Interviewer: A lysine on a loop near the target's amino terminus is held by the binder through both its side chain and its backbone. It belongs to a bacterial TetR family transcriptional regulator.

The target's sequence is MTGRAARRPALKPRKNPEQSRSAETVRMILEGAARVLEEQGLAGYTTNAVAERAGVSVGSVYQYFPGKEALTAALVARETGLLIAAVQEAAEAATPELGLRRIVQAAVAHQMSRPRLALLLDREENRLQLDDNLDAVTRAISSAFLALLGHLEPRPPVEAETAAGDLFALVRGIVDAAGERGERASDALEPRVLRAVFGYLGLPAAMP

The starting nanobody, numbered sequentially, is EVQLVESGGGLVQAGGSLRLSCVASGITIEFQEMAWYRQPPGNERDWVATILFNAIDYADSVKGRFTVSRDNAKNTLYLQMNSLEPEDTATYYCWDELLNIWGQGTLVTVSS

Predicted complex (target, then binder):
């Protein structure tokens, strides 16, 4: 099977300072919150600590986030968006096999780039019952798998929609379990996920 | 798949009002930096407004006349346009900053 031509990312609109002044403040607050979680855990995670870390007033935090739970939900959503963007890019690979590898790489990298943040936000996502974020990730990753499976040769013996859902479950299950174990190395985790994905599909072991 | 679909455009007399909608699927827009842009005929896309949570920024040309709002239950972004002028004639687009995704646009024509 010949691969598809790789698609280039579209350029974002050029922004000037006027366009994003309030949004930049919100981004500073979110990054401050992420840093507080990573450095101090849930015990140190207060709106005062976030304001200090972000370099803004506590009043500025409350202007945008009425409470810590709203701030945490926004953080979860930010991380969800980053993963979806990475998966969309990966799904545009020149061949389906390369796309499958890149989706796995994106999911592993997302978990392993900030593993303490990922672990804490996974727990908070569950505690706060943020089902919309889970649904968005599920749809994005499953759709990416489904698109790639449509070009795979030989076709897997499993219906494509079922296979896409199963592959999402395999990837999430292995990556989440690794996070709960405290694993921090992408190069140790990625081969295990690839083995599961390619094995499920009946394909040869992933090429280096 | 993430999609943005604008609607609500049409022909309106100067001084009139119109409300545009941008319905999103595949993402939860409550937490996304979203923007409205407009492209006047034969011109480049111009920034109109940006929203991230409760942070909203407007272009000077629309301040006081246009209002951005969001209905989280419907996953929909709105642009309420009041006191419309012929210079507001354009195709209006919503945009998700992180994913760099655009809707297909909705045409607004303001007649004098």
């Amino acid at each position: 099977m010949t691969g598809r031509a790789a698609r280039r990312p579209a350029l974002k609109p050029r922004k000037n300072p006027e366009q994003s002044r309030s949004a930049e403040t919100v981004r500073m607050i979110l990054e401050g919150a992420a840093r507080v979680l990573e450095e101090q855990g849930l015990a140190g995670y207060t709106t005062n600590a976030v304001a200090e870390r972000a370099g803004v007033s506590v009043g500025s935090v409350y202007q945008y986030f009425p409470g810590k739970e709203a701030l945490t939900a926004a953080l979860v959503a930010r991380e969800t968006g980053l993963l979806i963007a990475a998966v969309q890019e990966a799904a545009e690979a020149a061949t389906p096999e390369l796309g499958l590898r890149r989706i796995v790489q994106a999911a592993v990298a997302h978990q392993m780039s900030r593993p303490r943040l990922a672990l804490l936000l996974d727990r908070e996502e569950n505690r706060l019952q943020l089902d919309d974020n889970l649904d968005a990730v599920t749809r994005a990753i499953s759709s990416a798998f489904l698109a790639l499976l449509g070009h795979l040769e030989p076709r897997p013996p499993v219906e494509a929609e079922t296979a896409a859902g199963d592959l999402f479950a395999l990837v999430r299950g292995i990556v989440d379990a690794a996070g709960e174990r405290g694993e921090r190395a992408s190069d140790a985790l990625e081969p295990r996920v690839l083995r599961a994905v390619f094995g499920y599909l009946g394909l040869p072991a992933a090429m280096p | 798949e993430v999609q943005l679909v604008e609607s609500g455009g049409g022909l309106v007399q100067a001084g009139g009002s119109l409300r545009l909608s941008c319905v999103a699927s595949g993402i939860t827009i409550e937490f996304q930096e979203m923007a409205w842009y407009r492209q006047p005929p034969g011109n480049e896309r111009d920034w109109v407004a940006t929203i991230l949570f409760n942070a909203i920024d407007y272009a000077d040309s629309v301040k006081g006349r246009f209002t951005v709002s969001r209905d989280n239950a419907k996953n929909t972004l709105y642009l309420q346009m009041n006191s419309l002028e012929p210079e507001d004639t354009a195709t209006y687009y919503c945009w998700d900053e992180l994913l760099n995704i655009w809707g297909q646009g909705t045409l607004v024509t303001v007649s004098s």

How do they meet?

Designer: Every structure and outcome here is computed, not measured. That lysine, K12, pairs with binder E97, while binder E33 pairs with target K15 and R27. The nanobody's CDR2 loop lies along the helix bearing S22, and CDR3 reaches another helix at A85.

Interviewer: Would E97D with I101P be worth keeping?

Designer: No, predicted binding declines. E97 forms salt bridges with target K12 and K15 and hydrogen-bonds to the K12 backbone. The shorter D97 trades these for R27, while P101 gains contact with target P9. Either substitution could be responsible.

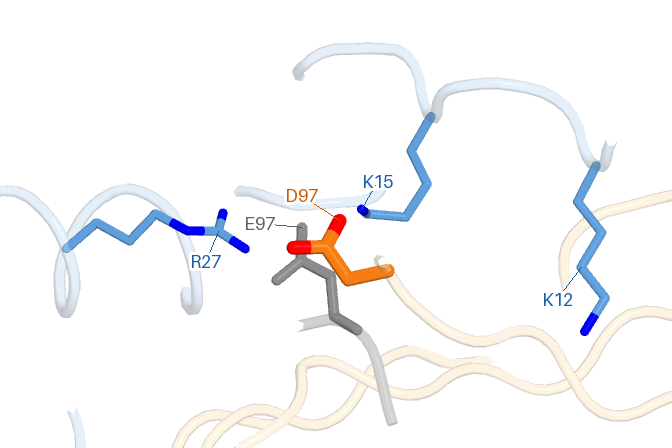
E97D near K12, K15 and R27, with the old side chain gray, the new one orange and target residues blue. Throughout, dashed lines are the polar contacts of just the one model drawn; only those that persist from model to model count as bonds in the text.

Interviewer: What happens with F31Y and L99F?

Designer: Binding probably improves, and this becomes the running best. In CDR1, Y31 extends its contact from target A77 to A73 and A74. In CDR3, F99 adds I84 to A85. Alanines leave room for rings to lie against a helix, which may help either substitution.

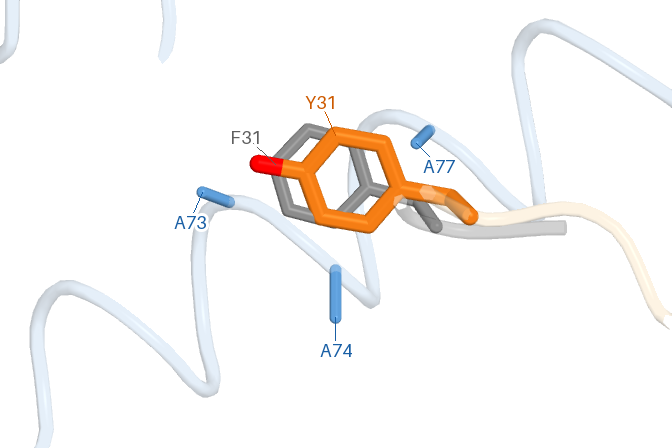
F31Y beside target A73, A74 and A77.

Interviewer: How would F53L, D57N and L98Q change the interaction?

Designer: They are predicted to weaken it. D57 hydrogen-bonds to the target backbone from R21 to A23 and to the S22 side chain, whereas neutral N57 only grazes the area. L53 loses L30 and A74, and Q98 loses A85. I suspect the missing hydrogen bonds most.

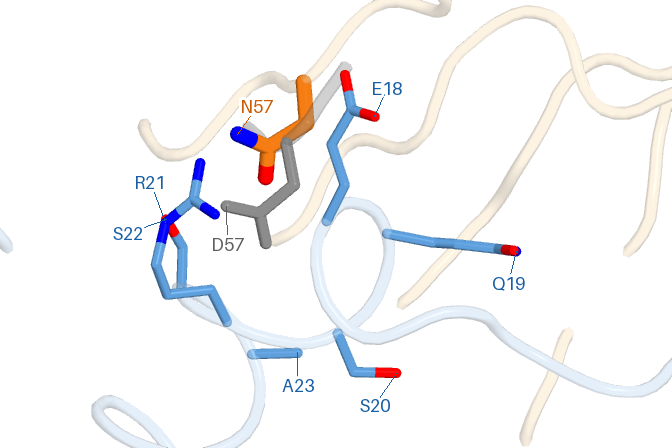
D57N beside target residues E18 through A23.

Interviewer: Is E97D alone worth adopting?

Designer: Not especially; predicted binding barely changes, so E97 stays. This time D97 keeps both interactions with target K12 and also pairs with K15. Either acid seems adequate, which casts suspicion on I101P earlier, although the background differed.

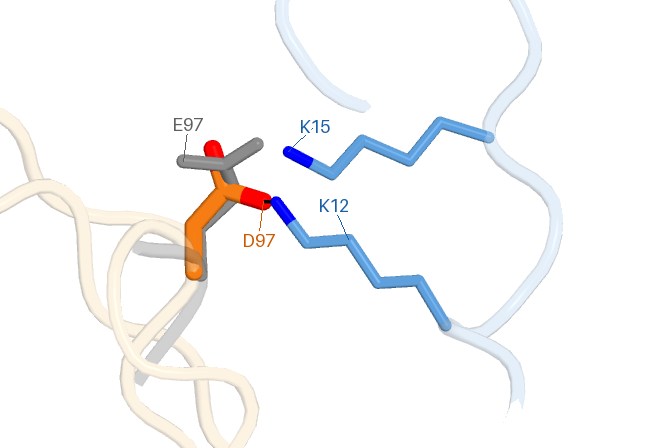
E97D with target K12 and K15.

Interviewer: What happens when the binder carries A55S and I56M?

Designer: Binding probably deteriorates sharply. Position 55 still sits against target S22 and Y64, and position 56 still hardly reaches S22. Nearby D57 loses its R21 contact and its bond to the A23 backbone, so a disturbed loop may be the cause.

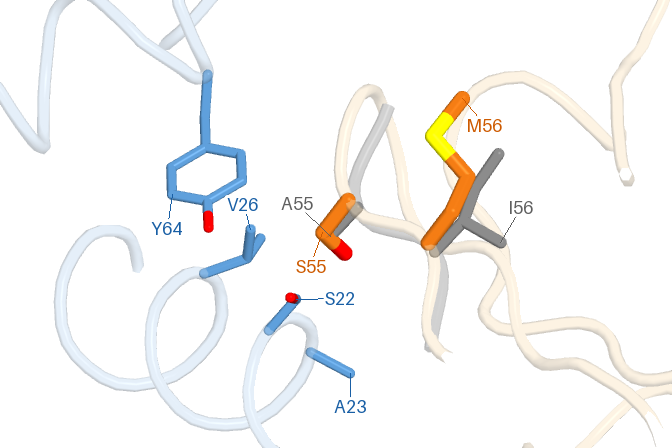
A55S and I56M near target S22, A23, V26 and Y64.

Interviewer: How would L52R and D57S affect things?

Designer: They would weaken predicted binding greatly, and no reliable pose emerges. Arginine puts a charge where L52 meets nonpolar target A23 and V26, and serine removes the carboxylate of D57. Both are plausible causes.

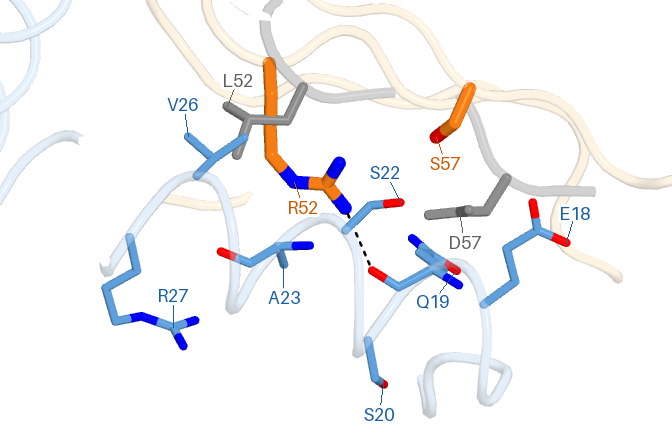
D57S and L52R around target S22, A23, V26 and R27.

Interviewer: Would you keep G26Y, I56F and N100W?

Designer: No, modelled binding declines. The rings at 26 and 56 only skim the target. W100 still touches K12 but lacks the hydrogen bond from N100 to the A10 backbone, and binder E97 loses its bond to the K12 backbone. The added bulk apparently buys little.

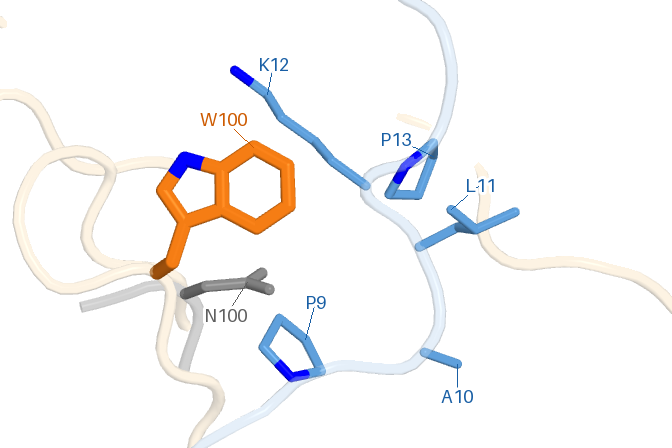
N100W beside the target loop from P9 to P13.

Interviewer: What comes of L52I, E97P and F99I?

Designer: Binding probably deteriorates, and the pose moves. Proline has neither a charge nor a backbone NH, and P97 lets go of target K12. I52 loses A23, while I99 swaps I84 for G81. Their separate costs are unclear.

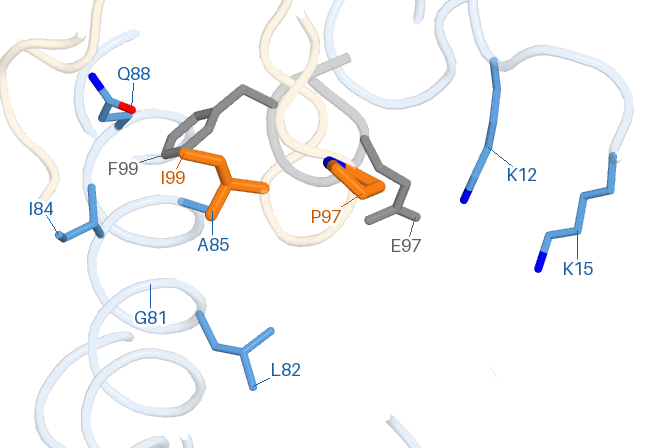
F99I and E97P with target K12, K15, G81, I84 and A85.

Interviewer: How would F99H change the interaction?

Designer: It is expected to weaken it greatly. F99 covers target I84 and A85, but H99 retains only A85. This patch seems to want a hydrophobic partner, and histidine's ring is polar.

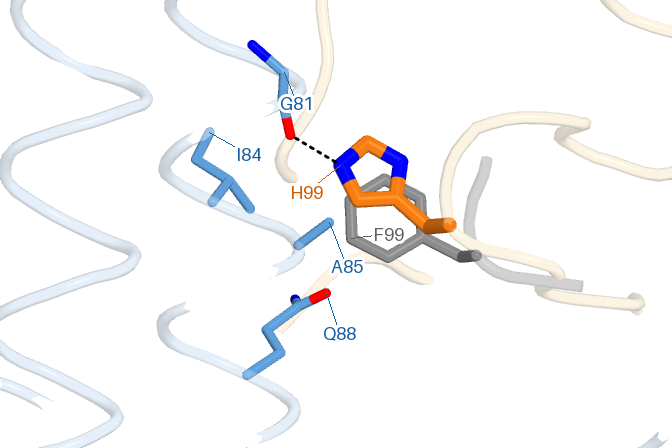
F99H near target G81, I84, A85 and Q88.

Interviewer: Are L52V, I56A and E97L worth keeping?

Designer: No, predicted binding falls steeply, with no trustworthy pose to inspect. Leucine cannot replace the salt bridge from E97 to target K12, and valine may be too short to fill the space at A23 and V26.

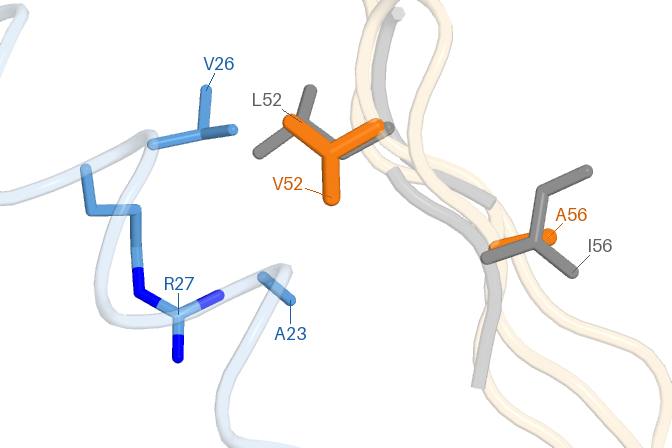
L52V and I56A near target A23, V26 and R27.

Interviewer: What happens with F53V?

Designer: Binding probably improves, giving a new running best. F53 touches target V26, L30, F65 and A74, while V53 keeps only V26 and F65. The contacts don't explain the gain, though a compact side chain may fit more comfortably.

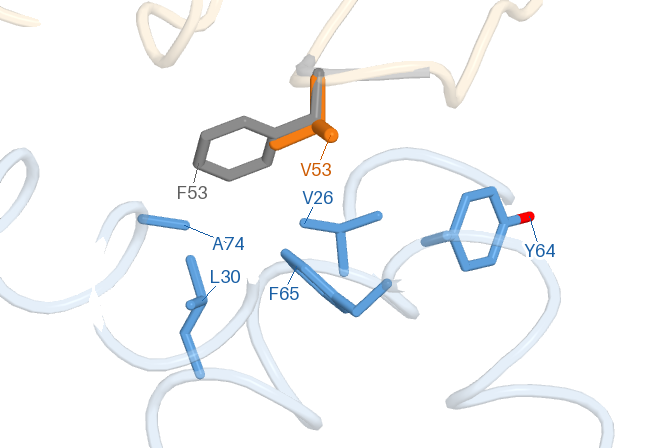
F53V among target V26, L30, Y64, F65 and A74.

Interviewer: How would V53Y, I56H and D57L alter the interaction?

Designer: They would weaken it in the prediction, and the binder shifts. Y53 leaves target V26 and F65 for L30 and R78, and H56 merely brushes Y64. L57 touches S22, A23 and Y64 but cannot make the aspartate's hydrogen bonds, a likely cost.

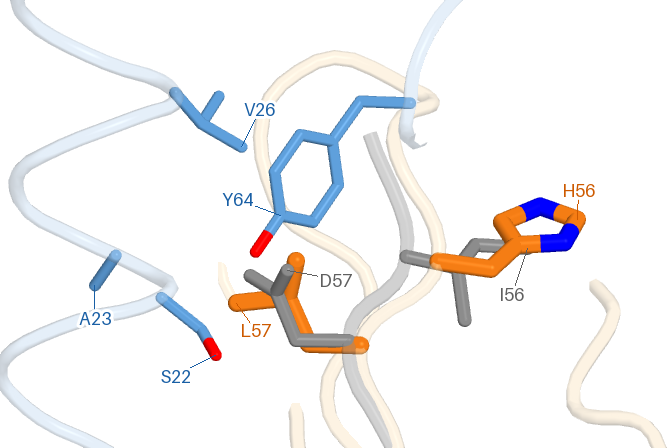
D57L and I56H near target S22, A23, V26 and Y64, with the old binder laid onto the new pose.

Interviewer: Would T50M be worth adopting?

Designer: No, computed binding declines. T50 only lightly meets target Q19 and A23. M50 rests against A23, but binder D57 loses its bonds to the R21 and S22 backbone. The longer side chain may nudge that helix away.

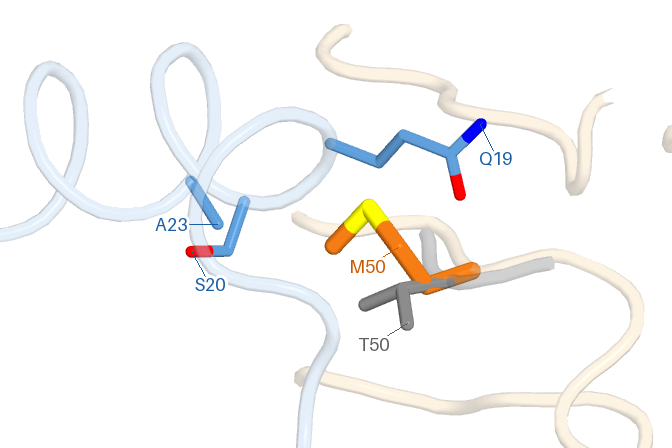
T50M beside target Q19, S20 and A23.

Interviewer: What happens with I56L, L98I and F99L?

Designer: Binding probably improves, and all are carried into the running best. I98 exchanges target A85 for R78, L99 exchanges Q88 for G81, and L56 stays peripheral. Binder T50 gains a hydrogen bond to S20, and E97 regains K15. The aliphatic pair may seat CDR3 better, but no substitution can be credited alone.

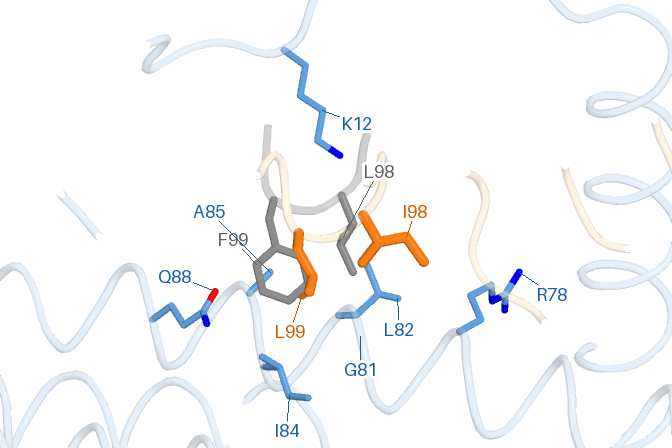
F99L and L98I along target R78, G81, L82, I84 and A85.

Interviewer: How would A55D, L99W and N100Y change the interaction?

Designer: They are predicted to weaken it severely, leaving no dependable pose. Aspartate brings charge to where A55 fits against target S22 and Y64, and the large rings may crowd CDR3, but that is only inference.

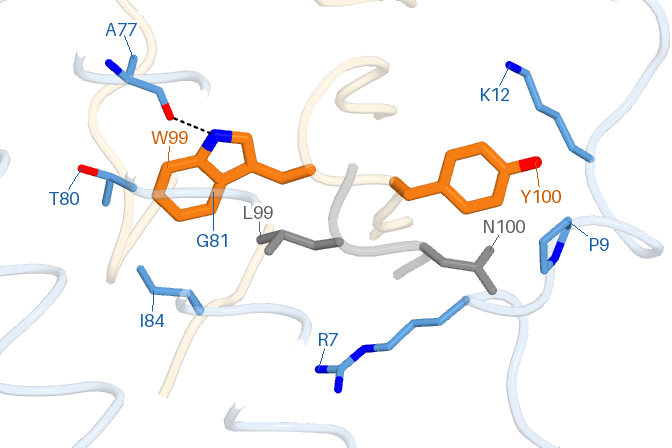
L99W and N100Y near target P9, K12, G81 and I84.

Interviewer: Would you adopt L99P and I101P?

Designer: No, predicted binding drops sharply. P99 keeps target A85 but loses G81 and I84, and position 101 makes no lasting contact before or after. Binder E97 also loses its bond to the K12 backbone, suggesting that the prolines distort CDR3.

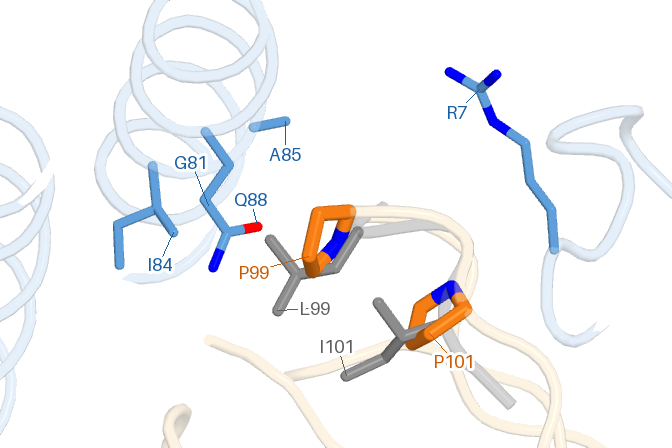
L99P and I101P near target R7, G81, I84 and A85.

Interviewer: What happens with T28F, L52I and I98L?

Designer: Binding probably deteriorates a great deal. F28 gains firmer contact with target D132, I52 keeps A23 and V26, and L98 loses R78. Binder T50 and D57 both lose hold of S20. Perhaps the branched I52 displaces CDR2, but the cause is unresolved.

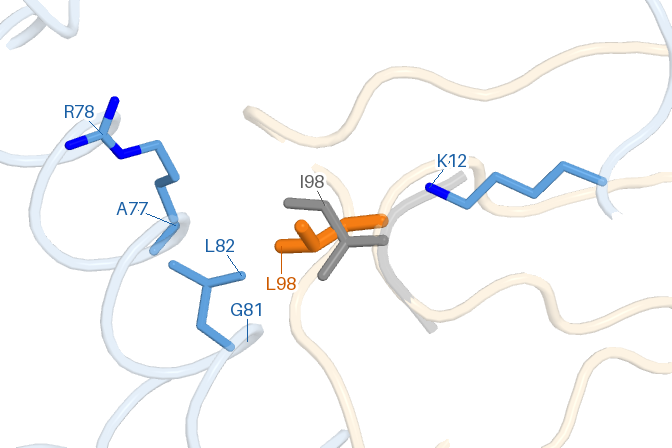
I98L near target A77, R78, G81 and L82.

Interviewer: How would I27M, E33Y and N100Q affect the interaction?

Designer: They are expected to weaken it greatly, and no credible pose is found. I27 is peripheral and N100 touches target K12. Tyrosine cannot reproduce the salt bridges from E33 to K15 and R27, making it my main suspect.

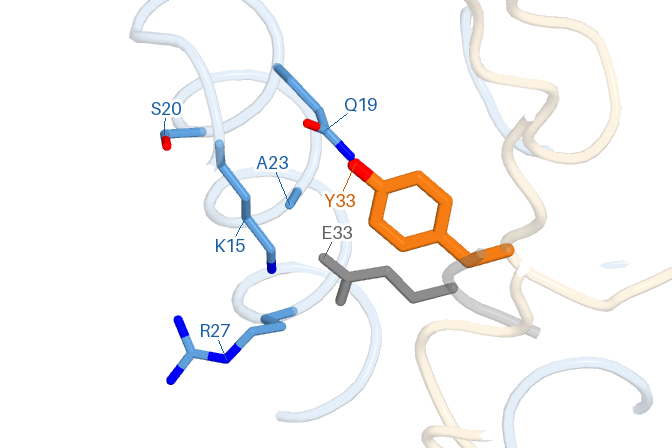
E33Y near target K15, Q19 and R27.

Interviewer: Which design is best overall?

Designer: The one carrying F31Y, F53V, I56L and L98I, with position 99 back at leucine. Its modelled interface is confident, and its predicted binding is far better than the starting design's.

Its sequence is EVQLVESGGGLVQAGGSLRLSCVASGITIEYQEMAWYRQPPGNERDWVATILVNALDYADSVKGRFTVSRDNAKNTLYLQMNSLEPEDTATYYCWDEILNIWGQGTLVTVSS

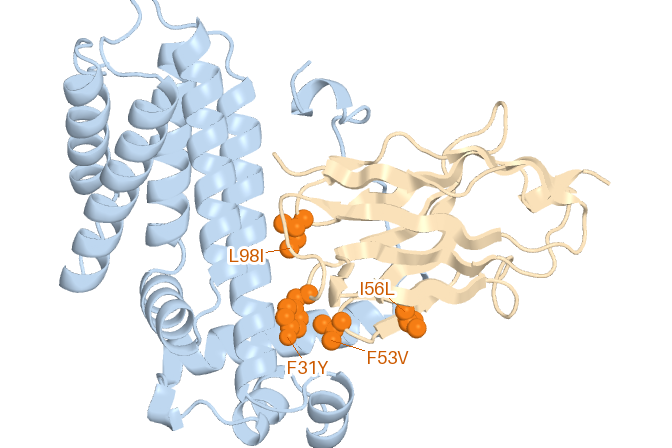
The final complex, with the target pale blue, the binder pale orange and side chains that differ from the start as orange spheres.

Interviewer: What does this target want from a binder?

Designer: The predictions favor acids in the polar part of the site: binder E33 facing K15 and R27, glutamate or aspartate at 97 facing K12, and D57 bonding to the backbone around S22. Framework Y37, W95 and W102 surround target P13 throughout the starting and final designs.

On the helices, they favor Y31 over the alanines, L52 against A23 and V26, compact V53 against F65, small residues at 50 and 55, and aliphatic I98 and L99 along R78 to A85. They disfavor histidine at 99 and methionine at 50. With less certainty, since these came in combinations, they also argue against removing the acids, replacing L52 or putting proline in CDR3.